The starting design was an 88-residue minibinder that laid both of its helices along a largely helical face of its target, the excreted virulence factor EspC from Streptoalloteichus.

Target sequence: MSGFDVVISALSSAGDAATRAGEQARVVDLAAVLREVTEALPGTRSADTAGKLADFWQTRIKDWSGASAAFGHDLKESARLYADNERAAEHGFSPDPGR

Starting binder: GKKEELEAALEQADLQIEKQKALFEVMKEDFEAFKKLAKAEAEGSEEKKKIVEEIVKKLLEQLKKVYEAFFGKFEKPKKEFEETLKKA

Predicted structure:
Amino acid sequence: MSGFDVVISALSSAGDAATRAGEQARVVDLAAVLREVTEALPGTRSADTAGKLADFWQTRIKDWSGASAAFGHDLKESARLYADNERAAEHGFSPDPGR
Amino acid sequence: GKKEELEAALEQADLQIEKQKALFEVMKEDFEAFKKLAKAEAEGSEEKKKIVEEIVKKLLEQLKKVYEAFFGKFEKPKKEFEETLKKA
Repeated sequence: MSGFDVVISALSSAGDAATRAGEQARVVDLAAVLREVTEALPGTRSADTAGKLADFWQTRIKDWSGASAAFGHDLKESARLYADNERAAEHGFSPDPGR
Repeated sequence: GKKEELEAALEQADLQIEKQKALFEVMKEDFEAFKKLAKAEAEGSEEKKKIVEEIVKKLLEQLKKVYEAFFGKFEKPKKEFEETLKKA
């Protein structure tokens, strides 16, 4: 009855934010910009470096984006389970009902 | 119990933010090194200098989007959750 509804809402909001952060990071296209280097300065050390950076950054952003989205889902699931357990405790139901 | 599960979630959010900071710092270092190399290789050609300046500007804009995705969207709700948990 106290502040648990506020805590659950804050946890769910953090989960949404983490999911959205992952989705927004995935929209960033550093590789497209780095490919312009290869076209503009062919055969240079800058073009070689740009290709390596495109691969490295794209992989890291992709990995982080997936991890952040998965984490966001976990937080929202925790908030939902917390809310279910709190509702069951308020009505005298077992917090571990079969579902 | 319940408070321990919420505190574990907060700790995982902190770990995620620290991983994001580390990744962004590596990306910043890579950007600066690339910028220096590309500007040096464009010396002697005004056309190449203009192309490099445009690419660096575009990369900086994309890095700002990465920063905003990593920190601007997540930190505020996480801080509100942390403060709410302290009051509970």

The middle of the binder covered the target's aromatic Trp57, Trp64 and Phe71. At one end, binder Ala38 and Glu41 hydrogen-bonded to target Ser46, and at the other, the binder's termini lay near target Val7 and Tyr82. All structures and outcomes here were computed, not measured in an experiment.

The first trial made the binder swaps Leu23→Gly, Leu59→His and Gln62→His, and predicted binding was far weaker. Leu23 had rested against target Arg60 and Trp64, Leu59 against Val33 and Leu34, and Gln62 against Val28 and Leu30. The variant could not be placed reliably, but removing one leucine and making another polar plausibly cost hydrophobic contact.

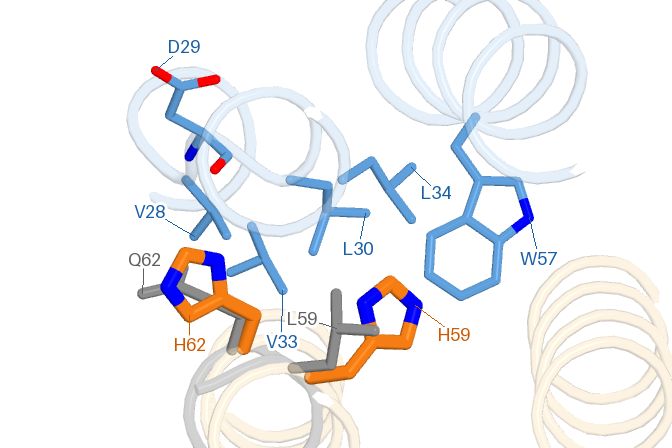
Gln62→His and Leu59→His near target Val28, Leu30, Val33 and Leu34, with old side chains gray, new ones orange and target residues blue. Here and below, any dashes link polar atoms that lie close in one sampled model; only those that persist from model to model count as bonds in the text.

Lys2→Gly with Met27→Lys gave a predicted loss, again without a trustworthy structure. Glycine could not keep Lys2's salt bridge to target Glu86, and lysine put a charge where Met27 had met the target's hydrophobic Trp57 and Ile61. Either could have been responsible.

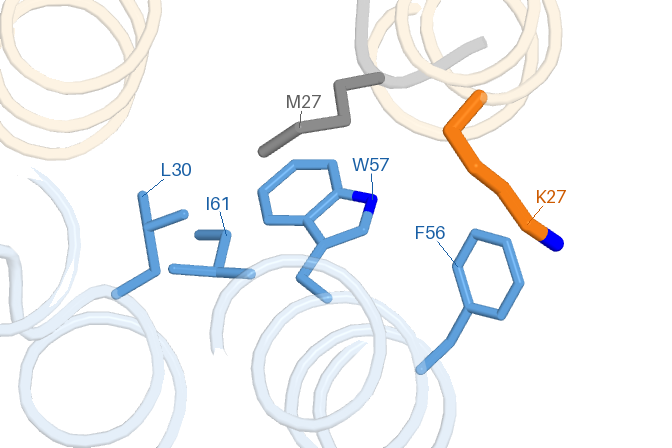
Met27→Lys, laid onto the earlier design's pose, near target Trp57 and Ile61.

Ala69→Val with Pro77→Ala left predicted affinity about the same. Valine gave up target Ala25 for Ala21 and Trp64, while position 77 shifted from target Ala17 to Ala14, apparently an even trade.

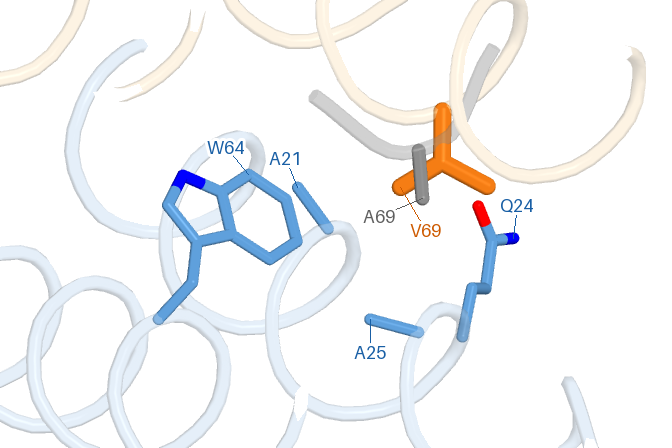
Ala69→Val beside target Ala21, Gln24, Ala25 and Trp64.

Asp30→Ala with Phe74→Met was inferior by the score. Asp30 had lain against target Leu53 and hydrogen-bonded to Trp57, whereas alanine hardly reached either. Met74 kept target Ala18 but lost Phe71, so a hydrogen bond and a contact between aromatic rings disappeared together.

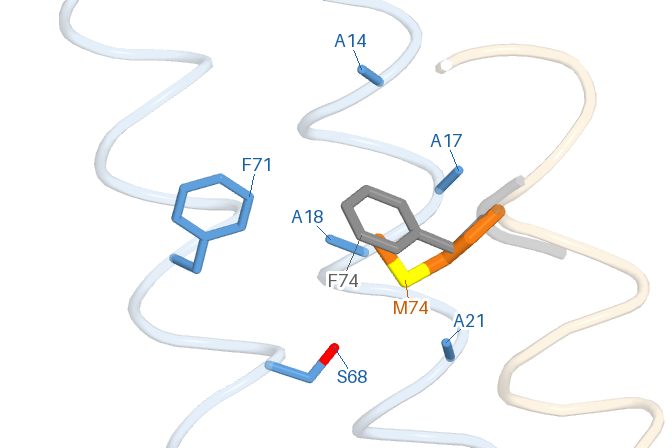
Phe74→Met beside target Ala18 and Phe71.

Leu6→Val, Gln12→Tyr and Thr84→Ile made no real difference to the score. The shorter Val6 let go of target Val7, Tyr12 stayed on target Phe71, and Ile84 exchanged target Val6 for Ala10.

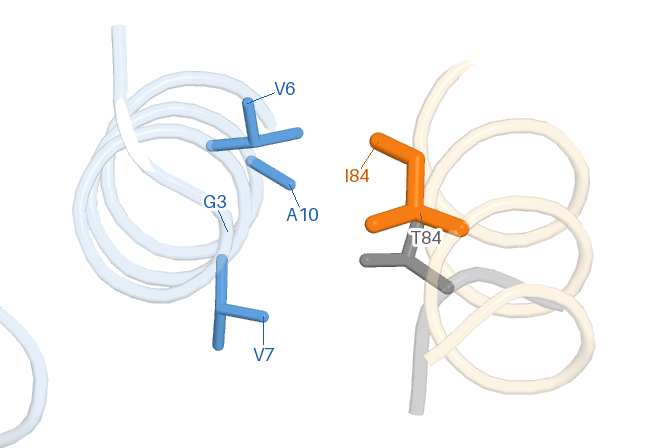
Thr84→Ile near target Val6, Val7 and Ala10.

With Lys2→Gln and Gln16→Lys, predicted binding was again level. Position 2 left target Tyr82 and Glu86 for Phe4, while Lys16 reached target Phe71. The lost salt bridge either mattered little or was offset.

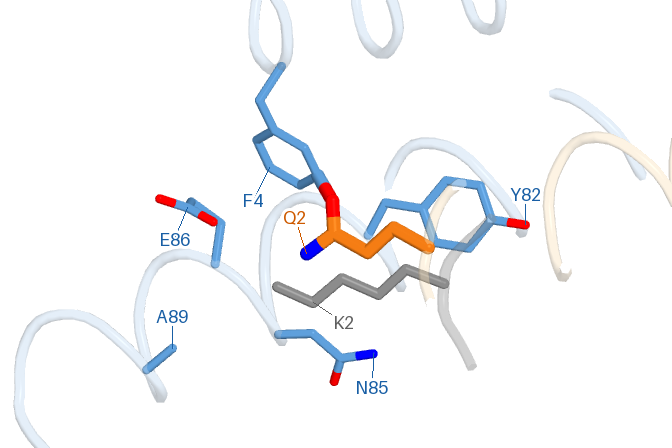
Lys2→Gln among target Phe4, Tyr82 and Glu86.

Met27→Val, Ala69→Thr and Thr84→Trp made the design less likely to bind, by the model. No dependable complex emerged, so explanations are tentative: valine may have fallen short of target Trp57 and Ile61, or tryptophan may have crowded target Val6 and Val7. The starting design remained the running best.

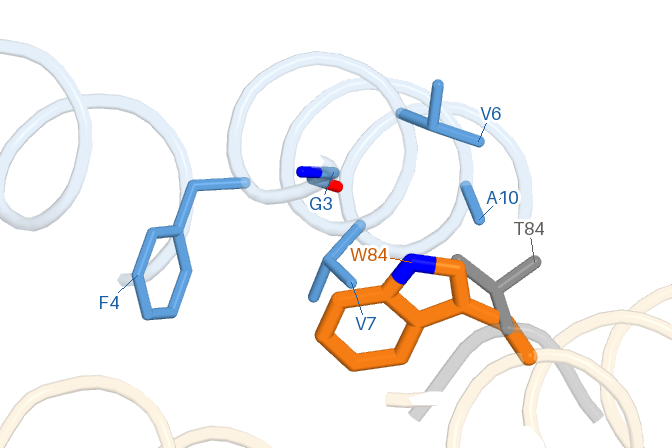
Thr84→Trp, laid onto the earlier design's pose, near target Val6, Val7 and Ala10.

Leu23→Phe with Phe34→Leu brought a predicted gain. Phe23 kept target Arg60 and Trp64 and added Trp57 and Ile61, a broad patch that should suit a flat ring. Leu34 left target Val37 and settled among Ser46, Thr49, Ala50 and Leu53, where a smaller side chain may have fitted more easily. Their contributions could not be separated, and both entered the running best.

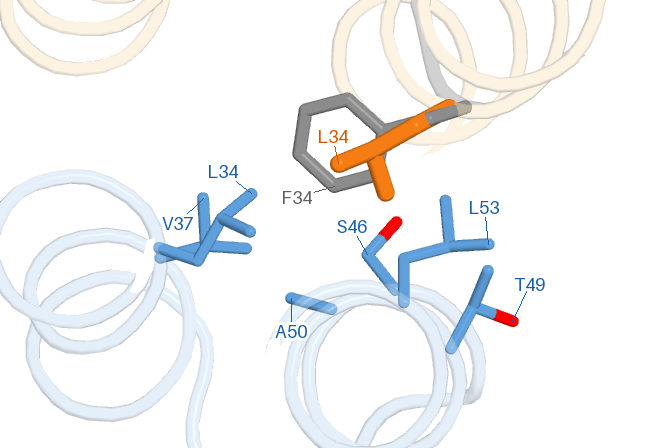
Phe34→Leu among target Val37, Ser46, Thr49 and Leu53.

For Phe23→Tyr with Asp30→Phe, predicted affinity was lower. Tyr23 held only target Trp64, perhaps because its hydroxyl was hard to accommodate. Phe30 still touched target Leu53 and Trp57 but could not make aspartate's hydrogen bond. Both replacements of Asp30 had now accompanied losses, though neither was tested alone.

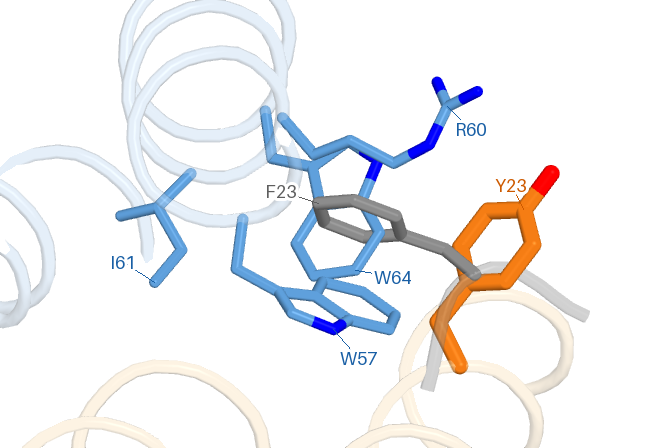
Phe23→Tyr beside target Trp57, Arg60, Ile61 and Trp64.

Leu6→Val with Ala69→Tyr weakened predicted binding. In the running best, Leu6 reached target Phe4, Val7, Leu11 and Tyr82, of which valine kept only Tyr82. Tyr69 traded target Ala25 for Ala21, and binder Leu59 slipped off target Leu34. Val6 had been tolerated earlier, which casts suspicion on the bulky tyrosine, although Leu6 now had more to lose.

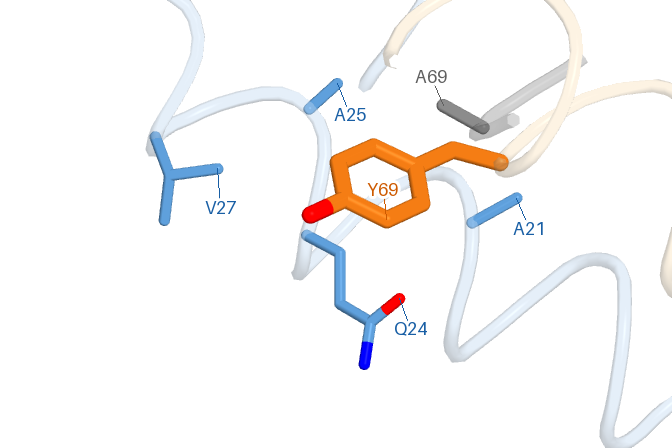
Ala69→Tyr beside target Ala21, Gln24 and Ala25.

Ala38→Gly, Glu41→Leu and Glu68→Gln produced a large predicted loss and no reliable placement. Glu41 had hydrogen-bonded to target Thr44 and Ser46 and to the backbone of Arg45 and Ser46. A carboxylate suits the exposed amides at the start of a helix like this one, and leucine cannot stand in for it. Glycine may also have loosened the binder's helix where Ala38 bonded to target Ser46, while Glu68 had no steady partner.

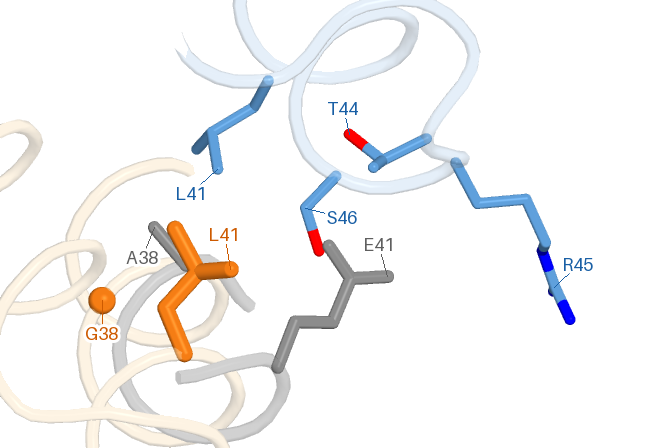
Glu41→Leu and Ala38→Gly near target Thr44, Arg45 and Ser46.

Val66→Leu with Ala69→Ile was superior by the score, and both were carried forward. Leu66 stayed on target Val28, Ile69 added target Ala21 while keeping Gln24 and Ala25, and binder Leu85 picked up target Val7. Larger aliphatic groups probably covered this alanine-rich surface more fully.

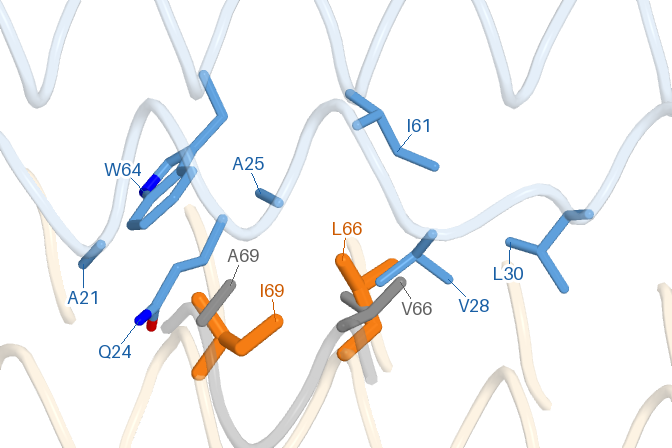
Ala69→Ile and Val66→Leu along target Ala21, Gln24, Ala25 and Val28.

Gln12→Lys with Ile51→Arg raised predicted affinity, and the pair joined the running best. Ile51 had only grazed target Ala40, but arginine lay against it and formed a salt bridge with target Glu36. Lys12 reached target Phe71, whereas Gln12 by then had no steady contact, and binder Lys2 regained its bridge to target Glu86. Charge pairing is a plausible, but not isolated, cause.

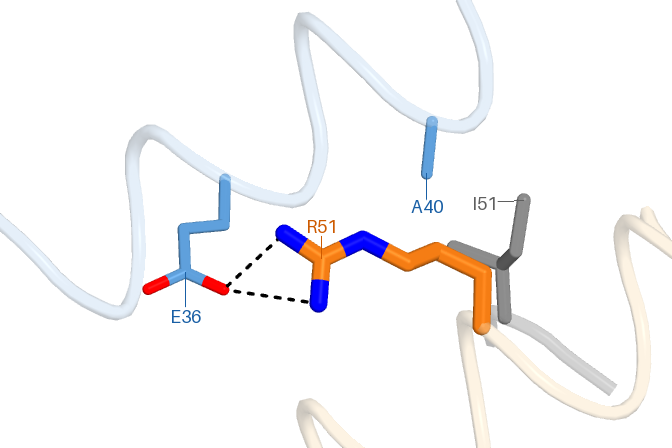
Ile51→Arg beside target Glu36 and Ala40.

After Leu37→Thr, Lys58→His and Phe81→Leu, predicted binding was stronger, and all three were kept. Thr37 hydrogen-bonded to target Ser46, where leucine had merely rested. His58 stayed on target Val33 and replaced the salt bridge to Glu36 with a hydrogen bond. Leu81 left target Val7 but added Ala14 and Leu75, suggesting a better fit between the target's helices.

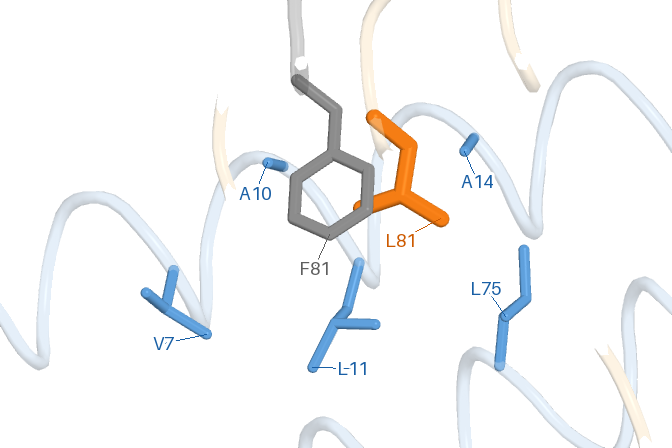
Phe81→Leu among target Ala10, Leu11, Ala14 and Leu75.

Lys3→Arg with Glu41→Asp scored about the same as the running best. Arg3 only brushed target Tyr82. Asp41 kept hydrogen bonds to target Ser46 and its backbone, consistent with the carboxylate mattering more than side-chain length.

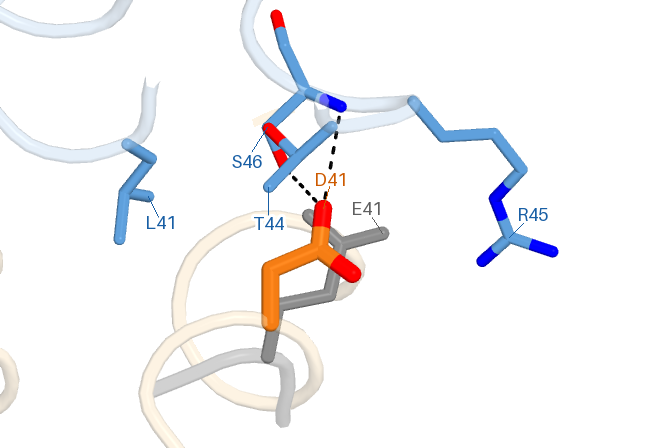
Glu41→Asp near target Thr44, Arg45 and Ser46.

Thr37→Glu, Val56→Met and Pro77→Ile left predicted affinity essentially unchanged and were not kept. Glu37 hydrogen-bonded to target Thr49 in place of Ser46, and Met56 scarcely met target Val37. Ile77 spread over target Ala14, Ala17 and Ala18, but binder Ala9 lost target Phe71 and Asp74, possibly cancelling any benefit.

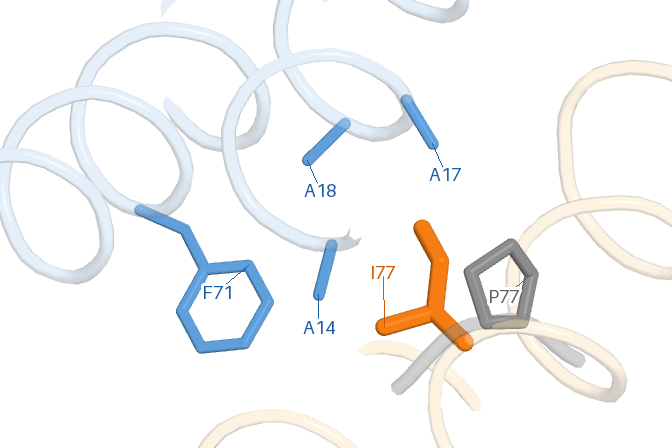
Pro77→Ile beside target Ala14, Ala17 and Ala18.

Gln62→Asn, Lys73→Ile and Pro77→Tyr led to a predicted loss. Asn62 added target Val28 and Tyr77 added target Ser13 and Ala14, but Ile73 gave up lysine's hydrogen bond to target Gln24. That bond may have mattered, though the contacts do not settle it.

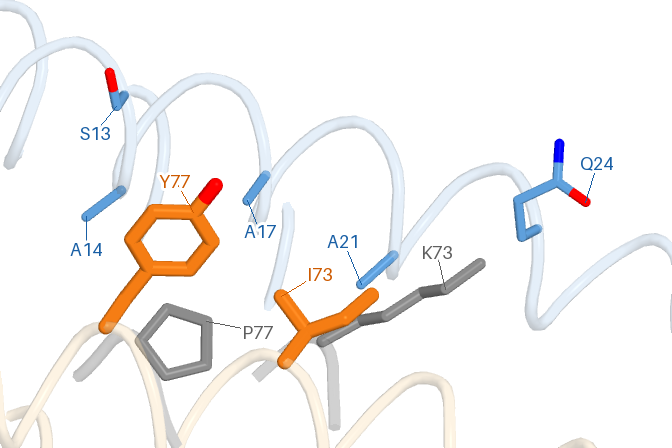
Lys73→Ile and Pro77→Tyr along target Ser13, Ala17, Ala21 and Gln24.

Leu34→Tyr with Leu63→Gln was far inferior by the score. Leu63 had nestled against target Leu30 and Trp57, and the polar glutamine made no lasting contact. Tyr34 still found target partners, including Val37 and Leu53, but distant binder residues Ala9 and Leu10 came off target Phe71. Lost hydrophobic contact, a shift forced by the larger ring, or both could account for it.

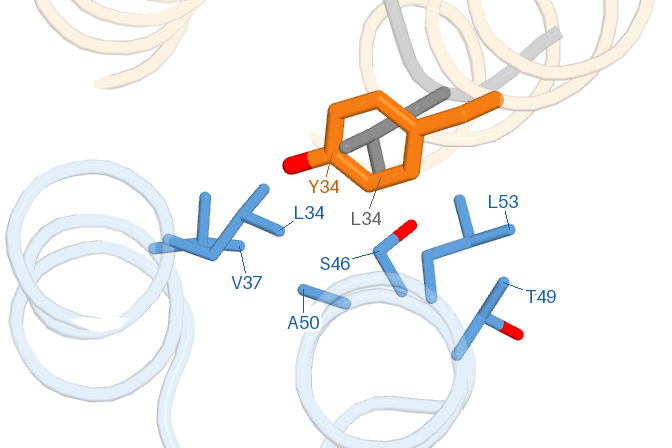
Leu34→Tyr among target Val37, Ser46, Ala50 and Leu53.

The overall best design therefore carried Gln12→Lys, Leu23→Phe, Phe34→Leu, Leu37→Thr, Ile51→Arg, Lys58→His, Val66→Leu, Ala69→Ile and Phe81→Leu. Its predicted binding was far stronger than the starting design's, and its interface was modelled with confidence.

Final binder: GKKEELEAALEKADLQIEKQKAFFEVMKEDFEALKKTAKAEAEGSEEKKKRVEEIVKHLLEQLKKLYEIFFGKFEKPKKELEETLKKA

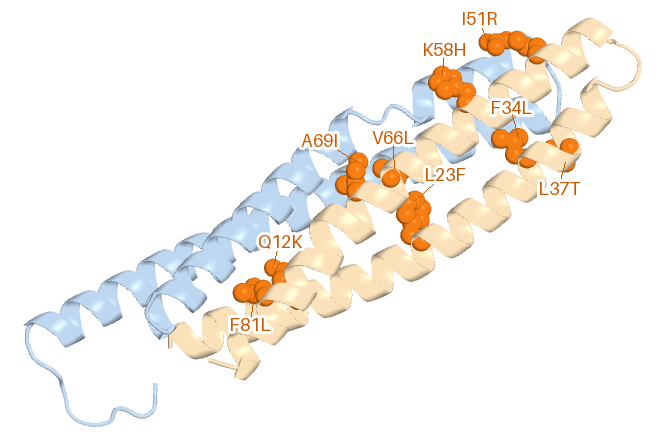
The final complex, with the target pale blue, the binder pale orange and side chains that differ from the start as orange spheres.

Against this target, the predictions favored a hydrophobic center with well-matched side chains: binder Phe23, Met27, Leu59 and Leu63 around target Trp57, and binder Phe74 against target Phe71. They also favored medium-sized aliphatic residues at binder positions 34, 66, 69 and 81. The preferred polar anchors were Asp30 for target Trp57, a carboxylate at 41 and a hydrogen-bonding residue at 37 near target Ser46, Arg51 and His58 for target Glu36, and Lys73 for target Gln24.

Because swaps always came in groups, each preference is an inference. On that footing, the predictions argued against polar residues at binder positions 27, 59 and 63, tyrosine at 23, 34 or 69, glycine within the contacting helices, and nonpolar replacements for the anchors at 30, 41 and 73.